User: The target is the A-adding tRNA nucleotidyltransferase from Clostridiaceae.

Target sequence: MVIRDIMIKDILKVRDNATLKDALKIMTSDTVNSAPVVNDKDELVGIVVKADIYRFLIEEGHYDSYPVEAVMTKNVISVNASNDIVEVGKILRDNNIFAVPVVEDSKAIGIVTLEEVLDYFLEK

Starting minibinder: MERRMREAERKAEGLLAAAREDEDQVVLSLFLGTLKYIRENGMSEREKERLLRKVEMVVAKMENN

The predicted pose of the binder on its target:
Amino acid sequence: MVIRDIMIKDILKVRDNATLKDALKIMTSDTVNSAPVVNDKDELVGIVVKADIYRFLIEEGHYDSYPVEAVMTKNVISVNASNDIVEVGKILRDNNIFAVPVVEDSKAIGIVTLEEVLDYFLEK
Amino acid sequence: MERRMREAERKAEGLLAAAREDEDQVVLSLFLGTLKYIRENGMSEREKERLLRKVEMVVAKMENN
């Protein structure tokens, strides 16, 4: 089974230069807790998590006018849509992460979380 | 919730110790990681319940094989 068949498609992406205010607004509107961050070429450059934005904004001197890039995780582990689900499961396990962006040609085309992996094994 | 998590954890650990296939080892390791994630994160009780139920279902399926 390749992850193209199970990944979440048509995902919300956030621009690296978007403000934290705008990112929170669209993430809340779309009811997502994390989103891939892309540059002006639509290339994956990070991942942003709502909880991290909130933790950033609690600190004095931090404002919601700051760009997403100030908060995002930049060393992003990603996978390809042609990867096998067991390969992706190993990546999640070995890196102690719970979600991974799916890329093709450096562009974020989807996301796979622990829940998608669980659902696959329930349906198998 | 905590009692159910401990029970699922014990079952997953037992199954992992006996697992011989890579796929089973990966799946069971991810279950244990999911339980740790539920304990350590500020997710809603609804989300916790949803994930825990899925873990319980897969563990039960694997036990019946």
């Amino acid at each position: 089974m390749v992850i193209r068949d199970i990944m979440i498609k048509d995902i919300l992406k956030v621009r690296d230069n978007a403000t934290l205010k705008d990112a929170l607004k669209i993430m809340t509107s779309d009811t997502v807790n994390s989103a891939p961050v892309v540059n002006d070429k639509d290339e994956l450059v990070g991942i942003v998590v709502k909880a991290d934005i909130y933790r950033f904004l609690i600190e004095e001197g931090h404002y919601d006018s700051y760009p997403v890039e100030a908060v995002m995780t930049k060393n992003v582990i990603s996978v390809n849509a042609s990867n096998d689900i067991v390969e992706v499961g190993k990546i999640l396990r070995d890196n102690n992460i719970f979600a991974v962006p799916v890329v093709e040609d450096s562009k974020a085309i989807g996301i796979v979380t622990l829940e998608e992996v669980l659902d696959y094994f329930l349906e198998k | 919730m905590e009692r159910r998590m401990r029970e699922a954890e014990r079952k997953a650990e037992g199954l992992l110790a006996a697992a011989r296939e890579d796929e089973d080892q990966v799946v069971l390791s991810l279950f244990l990681g999911t339980l740790k994630y539920i304990r350590e994160n500020g997710m809603s009780e609804r989300e916790k319940e949803r994930l825990l139920r899925k873990v319980e279902m897969v563990v039960a399926k694997m036990e019946n094989n």

Model: All structures and changes in binding described here are computed predictions, unconfirmed by measurement.

User: What does R50F+L51V do in the binder's helix 3?

Model: It is expected to hurt. In the starting design, binder R50 forms a salt bridge with target E115, and binder L51 rests against the same glutamate. The mutant has no reliably modelled pose. Losing the positive charge is a plausible cause, but the two replacements cannot be judged separately. The start remains the working design.

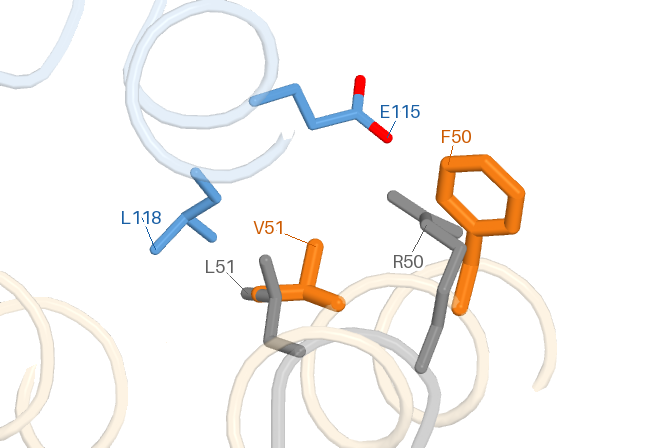
R50F+L51V beside target E115 and L118, with old side chains in gray, new ones in orange and target residues in blue. Dashes in these pictures mark polar contacts in a single prediction; only those that persist from model to model count as bonds in the text.

User: How about K54A, further along that helix?

Model: Predicted affinity falls, so K54 stays. This binder lysine pairs with target E115 and D119 and also touches target L122. Alanine has neither the charge nor the reach to do so, which probably explains the loss, though the mutant cannot be placed with confidence.

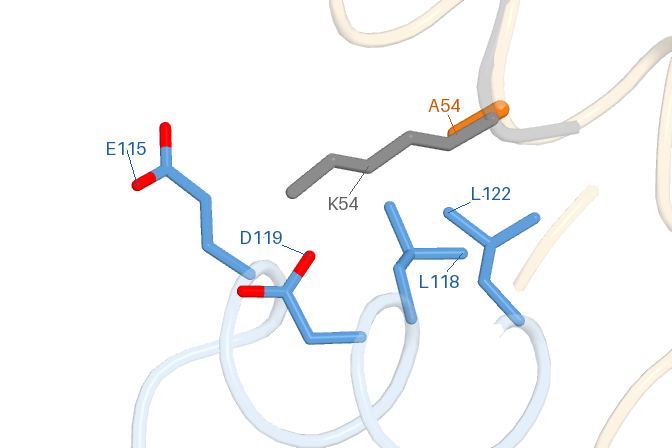
K54A with target E115, L118, D119 and L122.

User: And Y37F, in helix 2?

Model: Predicted binding is unchanged. Either ring lies against target F98, suggesting that the tyrosine hydroxyl adds little here. The working design keeps Y37.

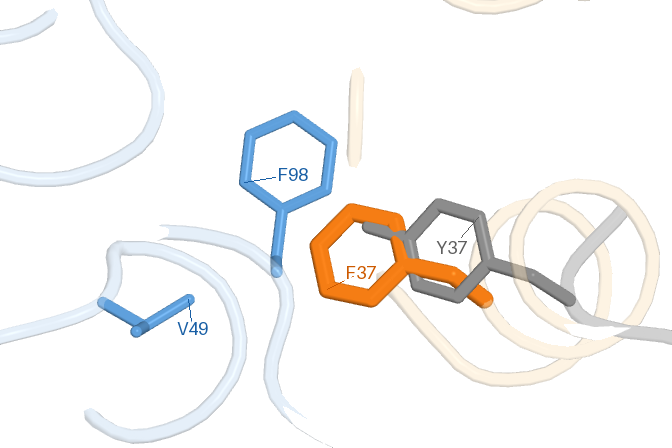
Y37F near target V49 and F98.

User: What happens with D22E, also in helix 2?

Model: Predicted affinity holds level, and the binder keeps D22. Both acids form a salt bridge with target K90. The longer glutamate also packs against that lysine, and binder E47 gains a hydrogen bond to target N33, without evident benefit.

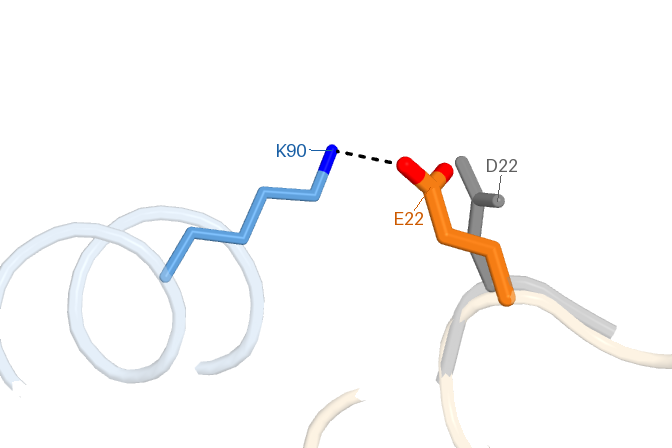
D22E beside target K90.

User: What about G42P+M43L, in the loop between helices 2 and 3?

Model: Predicted binding is improved, and this mutant becomes the working design. Neither original residue has a steady target contact. Now binder P42 sits against target A51 and Y54, while binder L43 grazes target N33. Proline may add nonpolar contact while stiffening the loop, but the credit belongs to the pair.

Packing shifts elsewhere too. Target L118 meets binder T34 instead of F31 and V55, and target F121 gains binder M62 while losing binder E23.

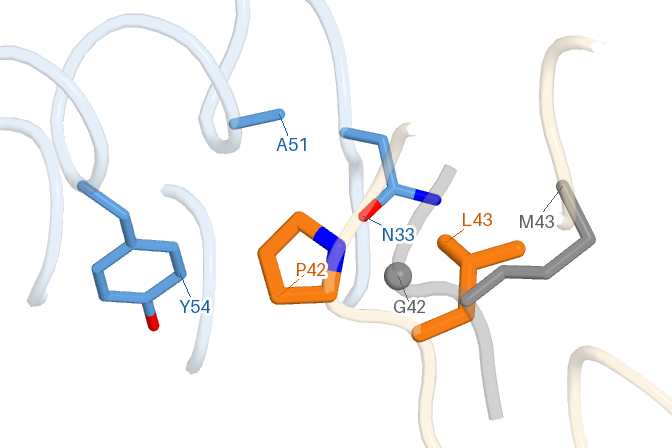
G42P+M43L with target N33, A51 and Y54.

User: How does L30K fare, in the middle of helix 2?

Model: Predicted affinity falls sharply, and the replacement is dropped. Binder L30 occupies a largely nonpolar patch formed by target G89, L92, R93, L114 and V117. No dependable pose emerges for the lysine mutant. Burying a positive charge there, close to target R93, is probably costly.

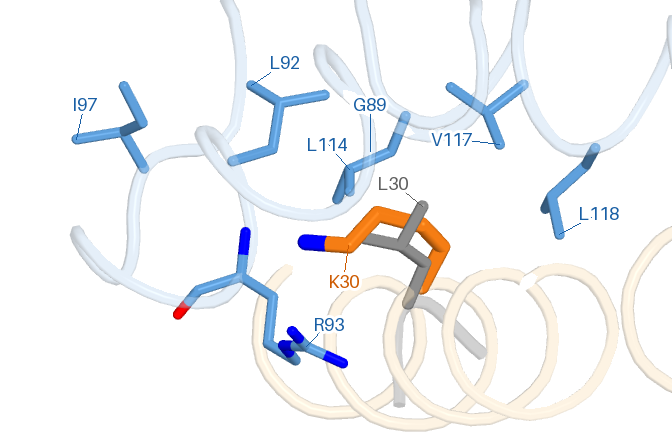
L30K among target G89, L92, R93, I97, L114, V117 and L118.

User: And V27I, one turn earlier?

Model: It is about equal by the score. Valine and isoleucine both contact target F121, and the extra carbon finds no new partner. The binder retains V27.

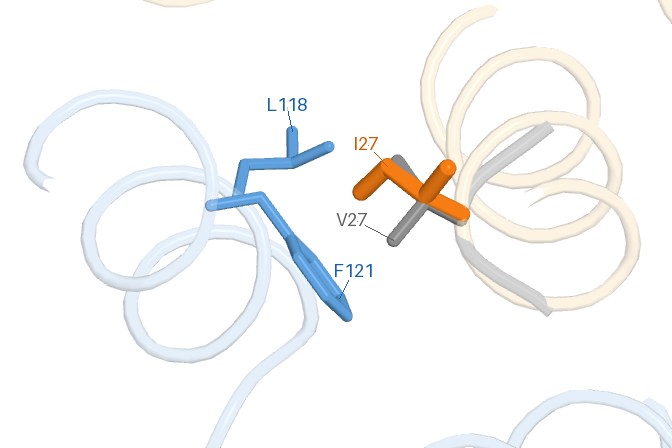
V27I near target L118 and F121.

User: What does L30A do?

Model: Predicted affinity rises greatly, and L30A joins the working design. Alanine gives up leucine's contacts with target G89, L92 and R93, keeps L114 and V117, and adds L118. Binder E23 gains a hydrogen bond to target Y120 and packs against target Y120 and K124, while a backbone hydrogen bond between binder E40 and target R55 disappears.

A smaller side chain may let helix 2 settle more favorably against the target. A residue can touch many neighbors, as the leucine does, and still fit less well than a smaller one.

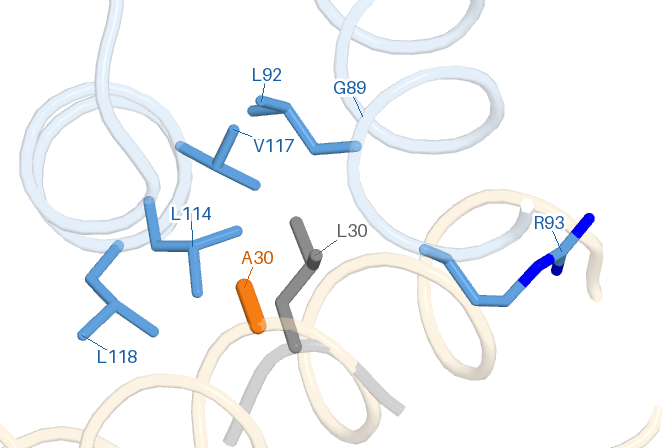
L30A among target G89, L92, R93, L114, V117 and L118.

User: What comes of L51Y+K54H in helix 3?

Model: This mutant is far inferior by the score and is set aside. Binder Y51 keeps leucine's contact with target E115 and reaches target F98. Binder H54 still touches target E115 and L118, but a hydrogen bond to target D119 replaces lysine's salt bridges to E115 and D119. Binder E23 also stops packing against target K124. Histidine is mostly neutral, so lost charge pairing is a likely cause, although the tyrosine may contribute.

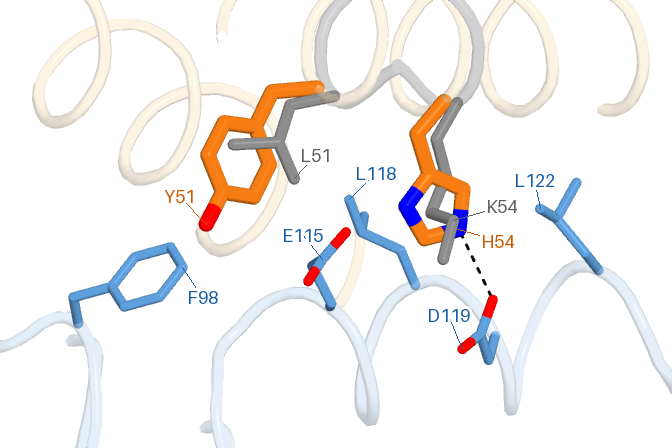
L51Y+K54H with target F98, E115, L118, D119 and L122.

User: And K54Y alone?

Model: It is expected to hurt badly, so the lysine stays. Binder K54 lies against target L118 while bridging target E115 and D119. The mutant's pose is too uncertain to describe, but a bulky, uncharged ring seems a poor partner for those acids.

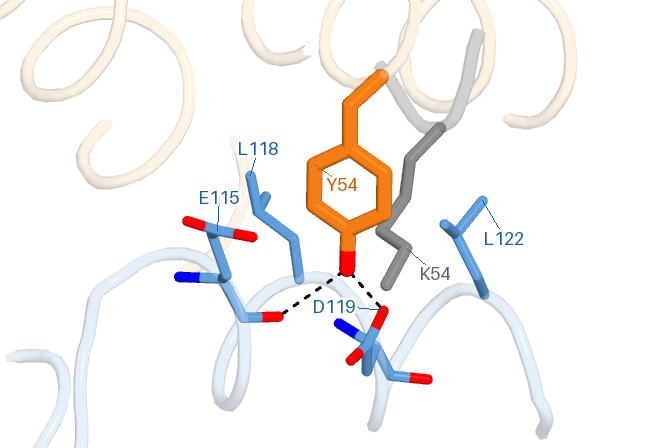
K54Y with target E115, L118, D119 and L122.

User: Back in helix 2, how does A30V compare?

Model: Predicted binding is reduced, and the binder keeps A30. Valine retains the contacts with target L114, V117 and L118 and adds G89, while binder V26 reaches target V86. However, binder E23 loses its hydrogen bond and packing with target Y120, and binder D22 no longer packs against target K90. As with leucine, extra bulk here seems to disturb how the helix sits.

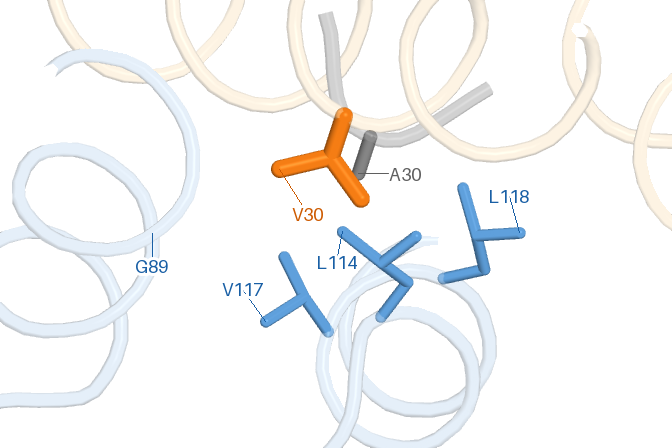
A30V among target G89, L114, V117 and L118.

User: What does D22E do in the current working design?

Model: Again, predicted binding is unchanged. Either acid lies against target K90 and forms the salt bridge, so the charge probably matters more than the length. Binder E23 loses its packing with target K124 at no apparent cost. The binder keeps D22.

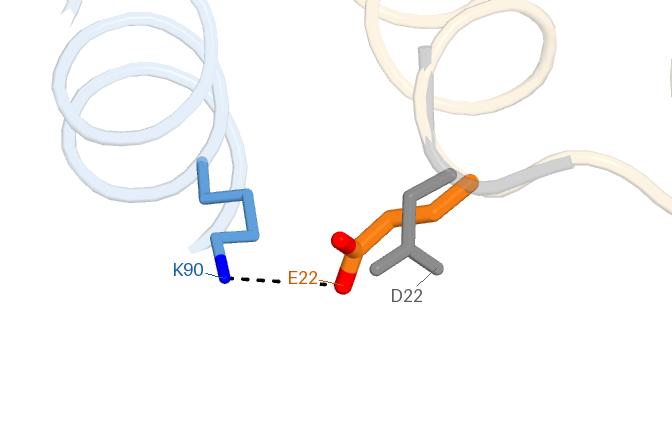
D22E beside target K90.

User: How about M57R in helix 3?

Model: It is expected to make little difference. Arginine touches target L122 as methionine does, presumably through the nonpolar part of its side chain, and gains no salt bridge. The working design keeps M57.

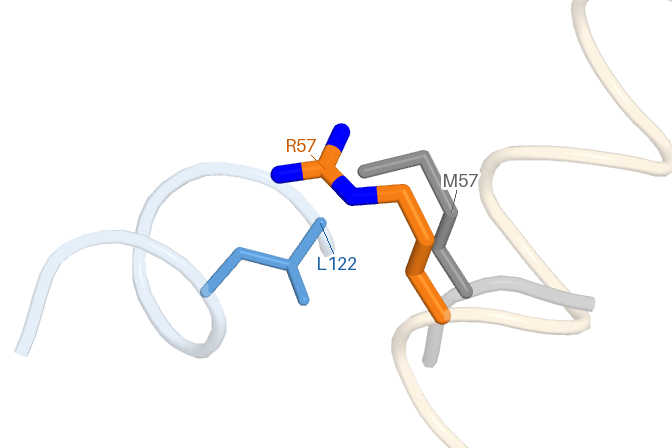
M57R beside target L122.

User: And V58M, next door?

Model: Predicted affinity drops, so it is not kept. Binder V58 contacts target L118, F121 and L122, whereas methionine holds only the latter two. Over in helix 2, binder E23 trades its Y120 contacts and K124 packing on the target for contact with F121. The longer side chain may crowd this end of the target helix.

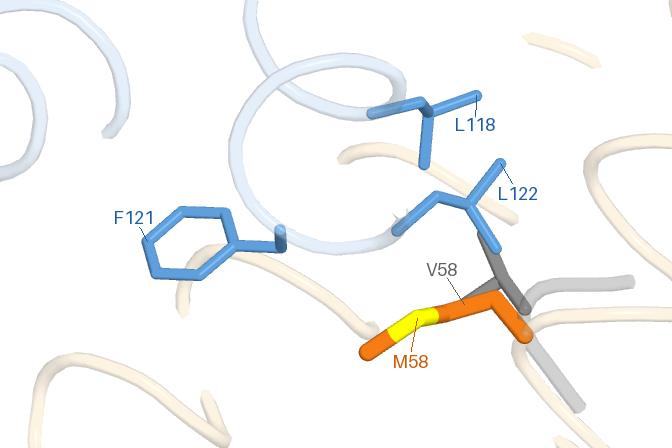
V58M with target L118, F121 and L122.

User: What about V58A?

Model: It is expected to help, and it enters the working design. Alanine also touches target F121 and L122 but not L118, and now binder F31 packs against target L118 and F121. Removing bulk plausibly makes room for that ring. The gain comes despite lost packing between binder E23 and target K124, binder A30 and target L118, and binder M57 and target L122.

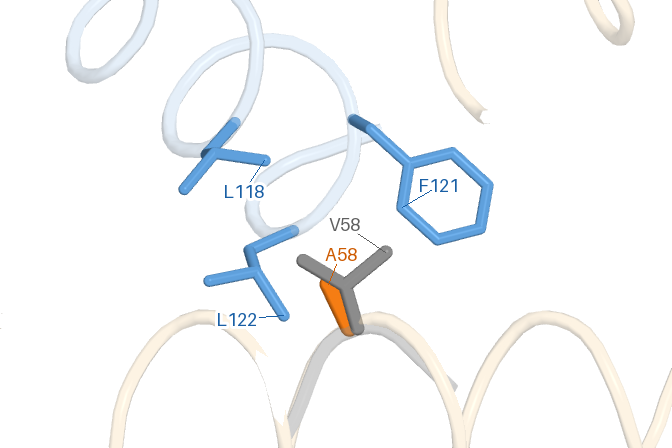
V58A with target L118, F121 and L122.

User: How does T34V+A58M fare, spanning helices 2 and 3?

Model: Predicted binding is greatly reduced, and neither replacement is kept. Binder V34 adds target L114 to threonine's contact with L118, and binder M58 touches target F121 and L122 as alanine does. Meanwhile, binder E23 leaves target Y120 for F121, and binder A30 shifts from target V117 to L118. Crowding by methionine would agree with V58M, but the valine's share is unknown.

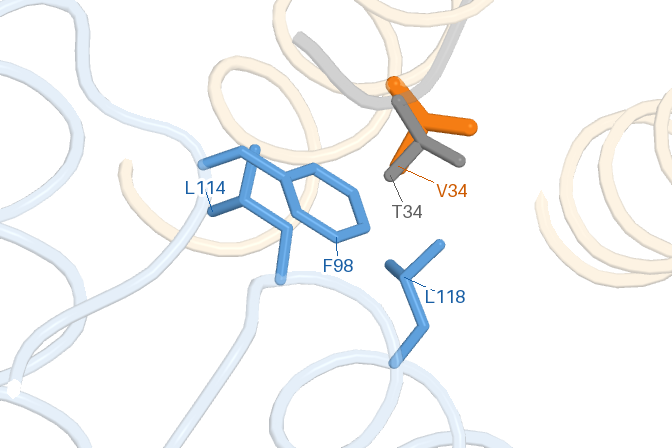
T34V near target F98, L114 and L118.

User: And V27R+T34V, both in helix 2?

Model: The pair is inferior by the score, so the working design stands. Binder R27 keeps valine's contact with target F121, and binder V34 again reaches target L114 as well as L118. Binder V55 gains target L118, but binder F31 loses target F121, and binder E23 again exchanges target Y120 for F121. Both mutants containing T34V fare worse, yet neither isolates it, and a charge beside the target's aromatic ring could also be unfavorable.

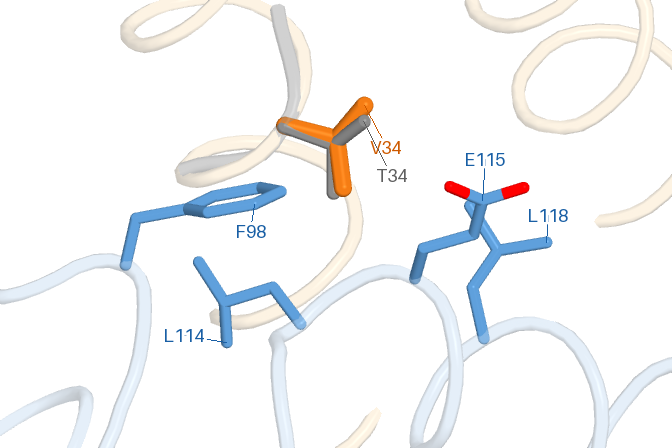
T34V near target F98, L114, E115 and L118.

User: What does V26Y do in the same helix?

Model: Predicted affinity falls, and the binder keeps V26. Valine sits against target G89 and K90, and tyrosine extends to target V86 and V117 as well. Binder E23 then loses target V86 and Y120, including the hydrogen bond. The ring appears to gain its contacts by displacing a neighbor.

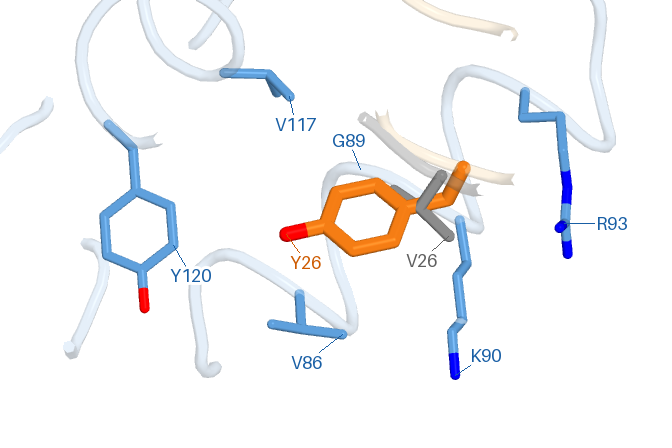
V26Y among target V86, G89, K90, R93, V117 and Y120.

User: What about F31Y+K54R, in helices 2 and 3?

Model: It is expected to hurt severely and is not carried forward. Binder Y31 keeps target L118 but loses F121. Binder R54 preserves the salt bridges to target E115 and D119, yet lacks lysine's packing against those acids and target L118 and L122. Binder A58 also loses target F121, and binder E23 moves from target Y120 to F121. Either a hydroxyl in a nonpolar site or arginine's different shape could be responsible. Keeping the salt bridges is not enough in this mutant.

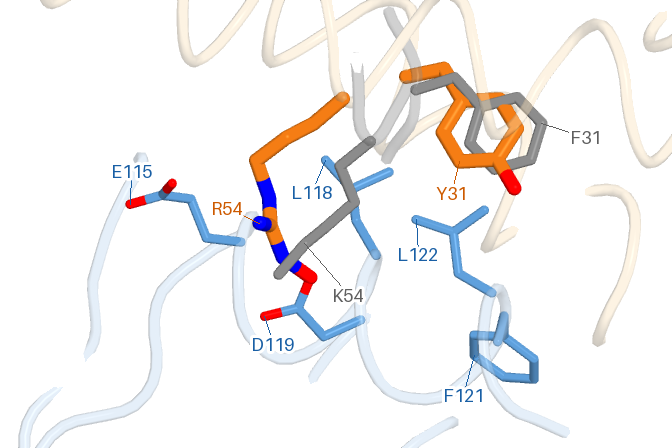
F31Y+K54R with target E115, L118, D119, F121 and L122.

User: Which design ranks best overall?

Model: The one carrying L30A+G42P+M43L+V58A. Its predicted binding is far better than that of the start, and its interface is modelled with confidence.

Final sequence: MERRMREAERKAEGLLAAAREDEDQVVLSAFLGTLKYIRENPLSEREKERLLRKVEMAVAKMENN

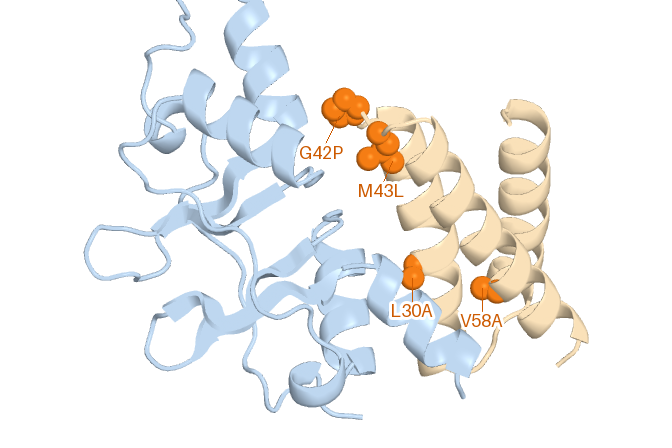
The whole final complex, with the target in pale blue, the binder in pale orange and side chains that differ from the start as orange spheres.

User: What does this target want from a binder?

Model: The predictions favor small nonpolar residues where the binder's helices meet the target helix bearing V117, L118, F121 and L122. Alanine is the best residue tried at binder positions 30 and 58. Around them, binder V27, F31, T34 and M62 cover target L118 and F121, and a compact V26 faces target G89 and K90. Further out, the predictions favor the binder's P42 and L43 loop pair, with proline against target A51 and Y54, and accept either tyrosine or phenylalanine at binder position 37 against target F98.

Polar contacts border this core. Lysine is favored at binder position 54, where it combines packing with salt bridges to target E115 and D119, and binder R50 and L51 also engage E115. Either acid serves at binder position 22 opposite target K90. Binder E23 bonds with target Y120 and K124, and binder K61 hydrogen-bonds to the backbone at the target's C-terminal end.

The predictions argue against lysine at binder position 30, uncharged residues at 54, and added bulk at 26, 30 or 58, even when the larger side chain touches more of the target.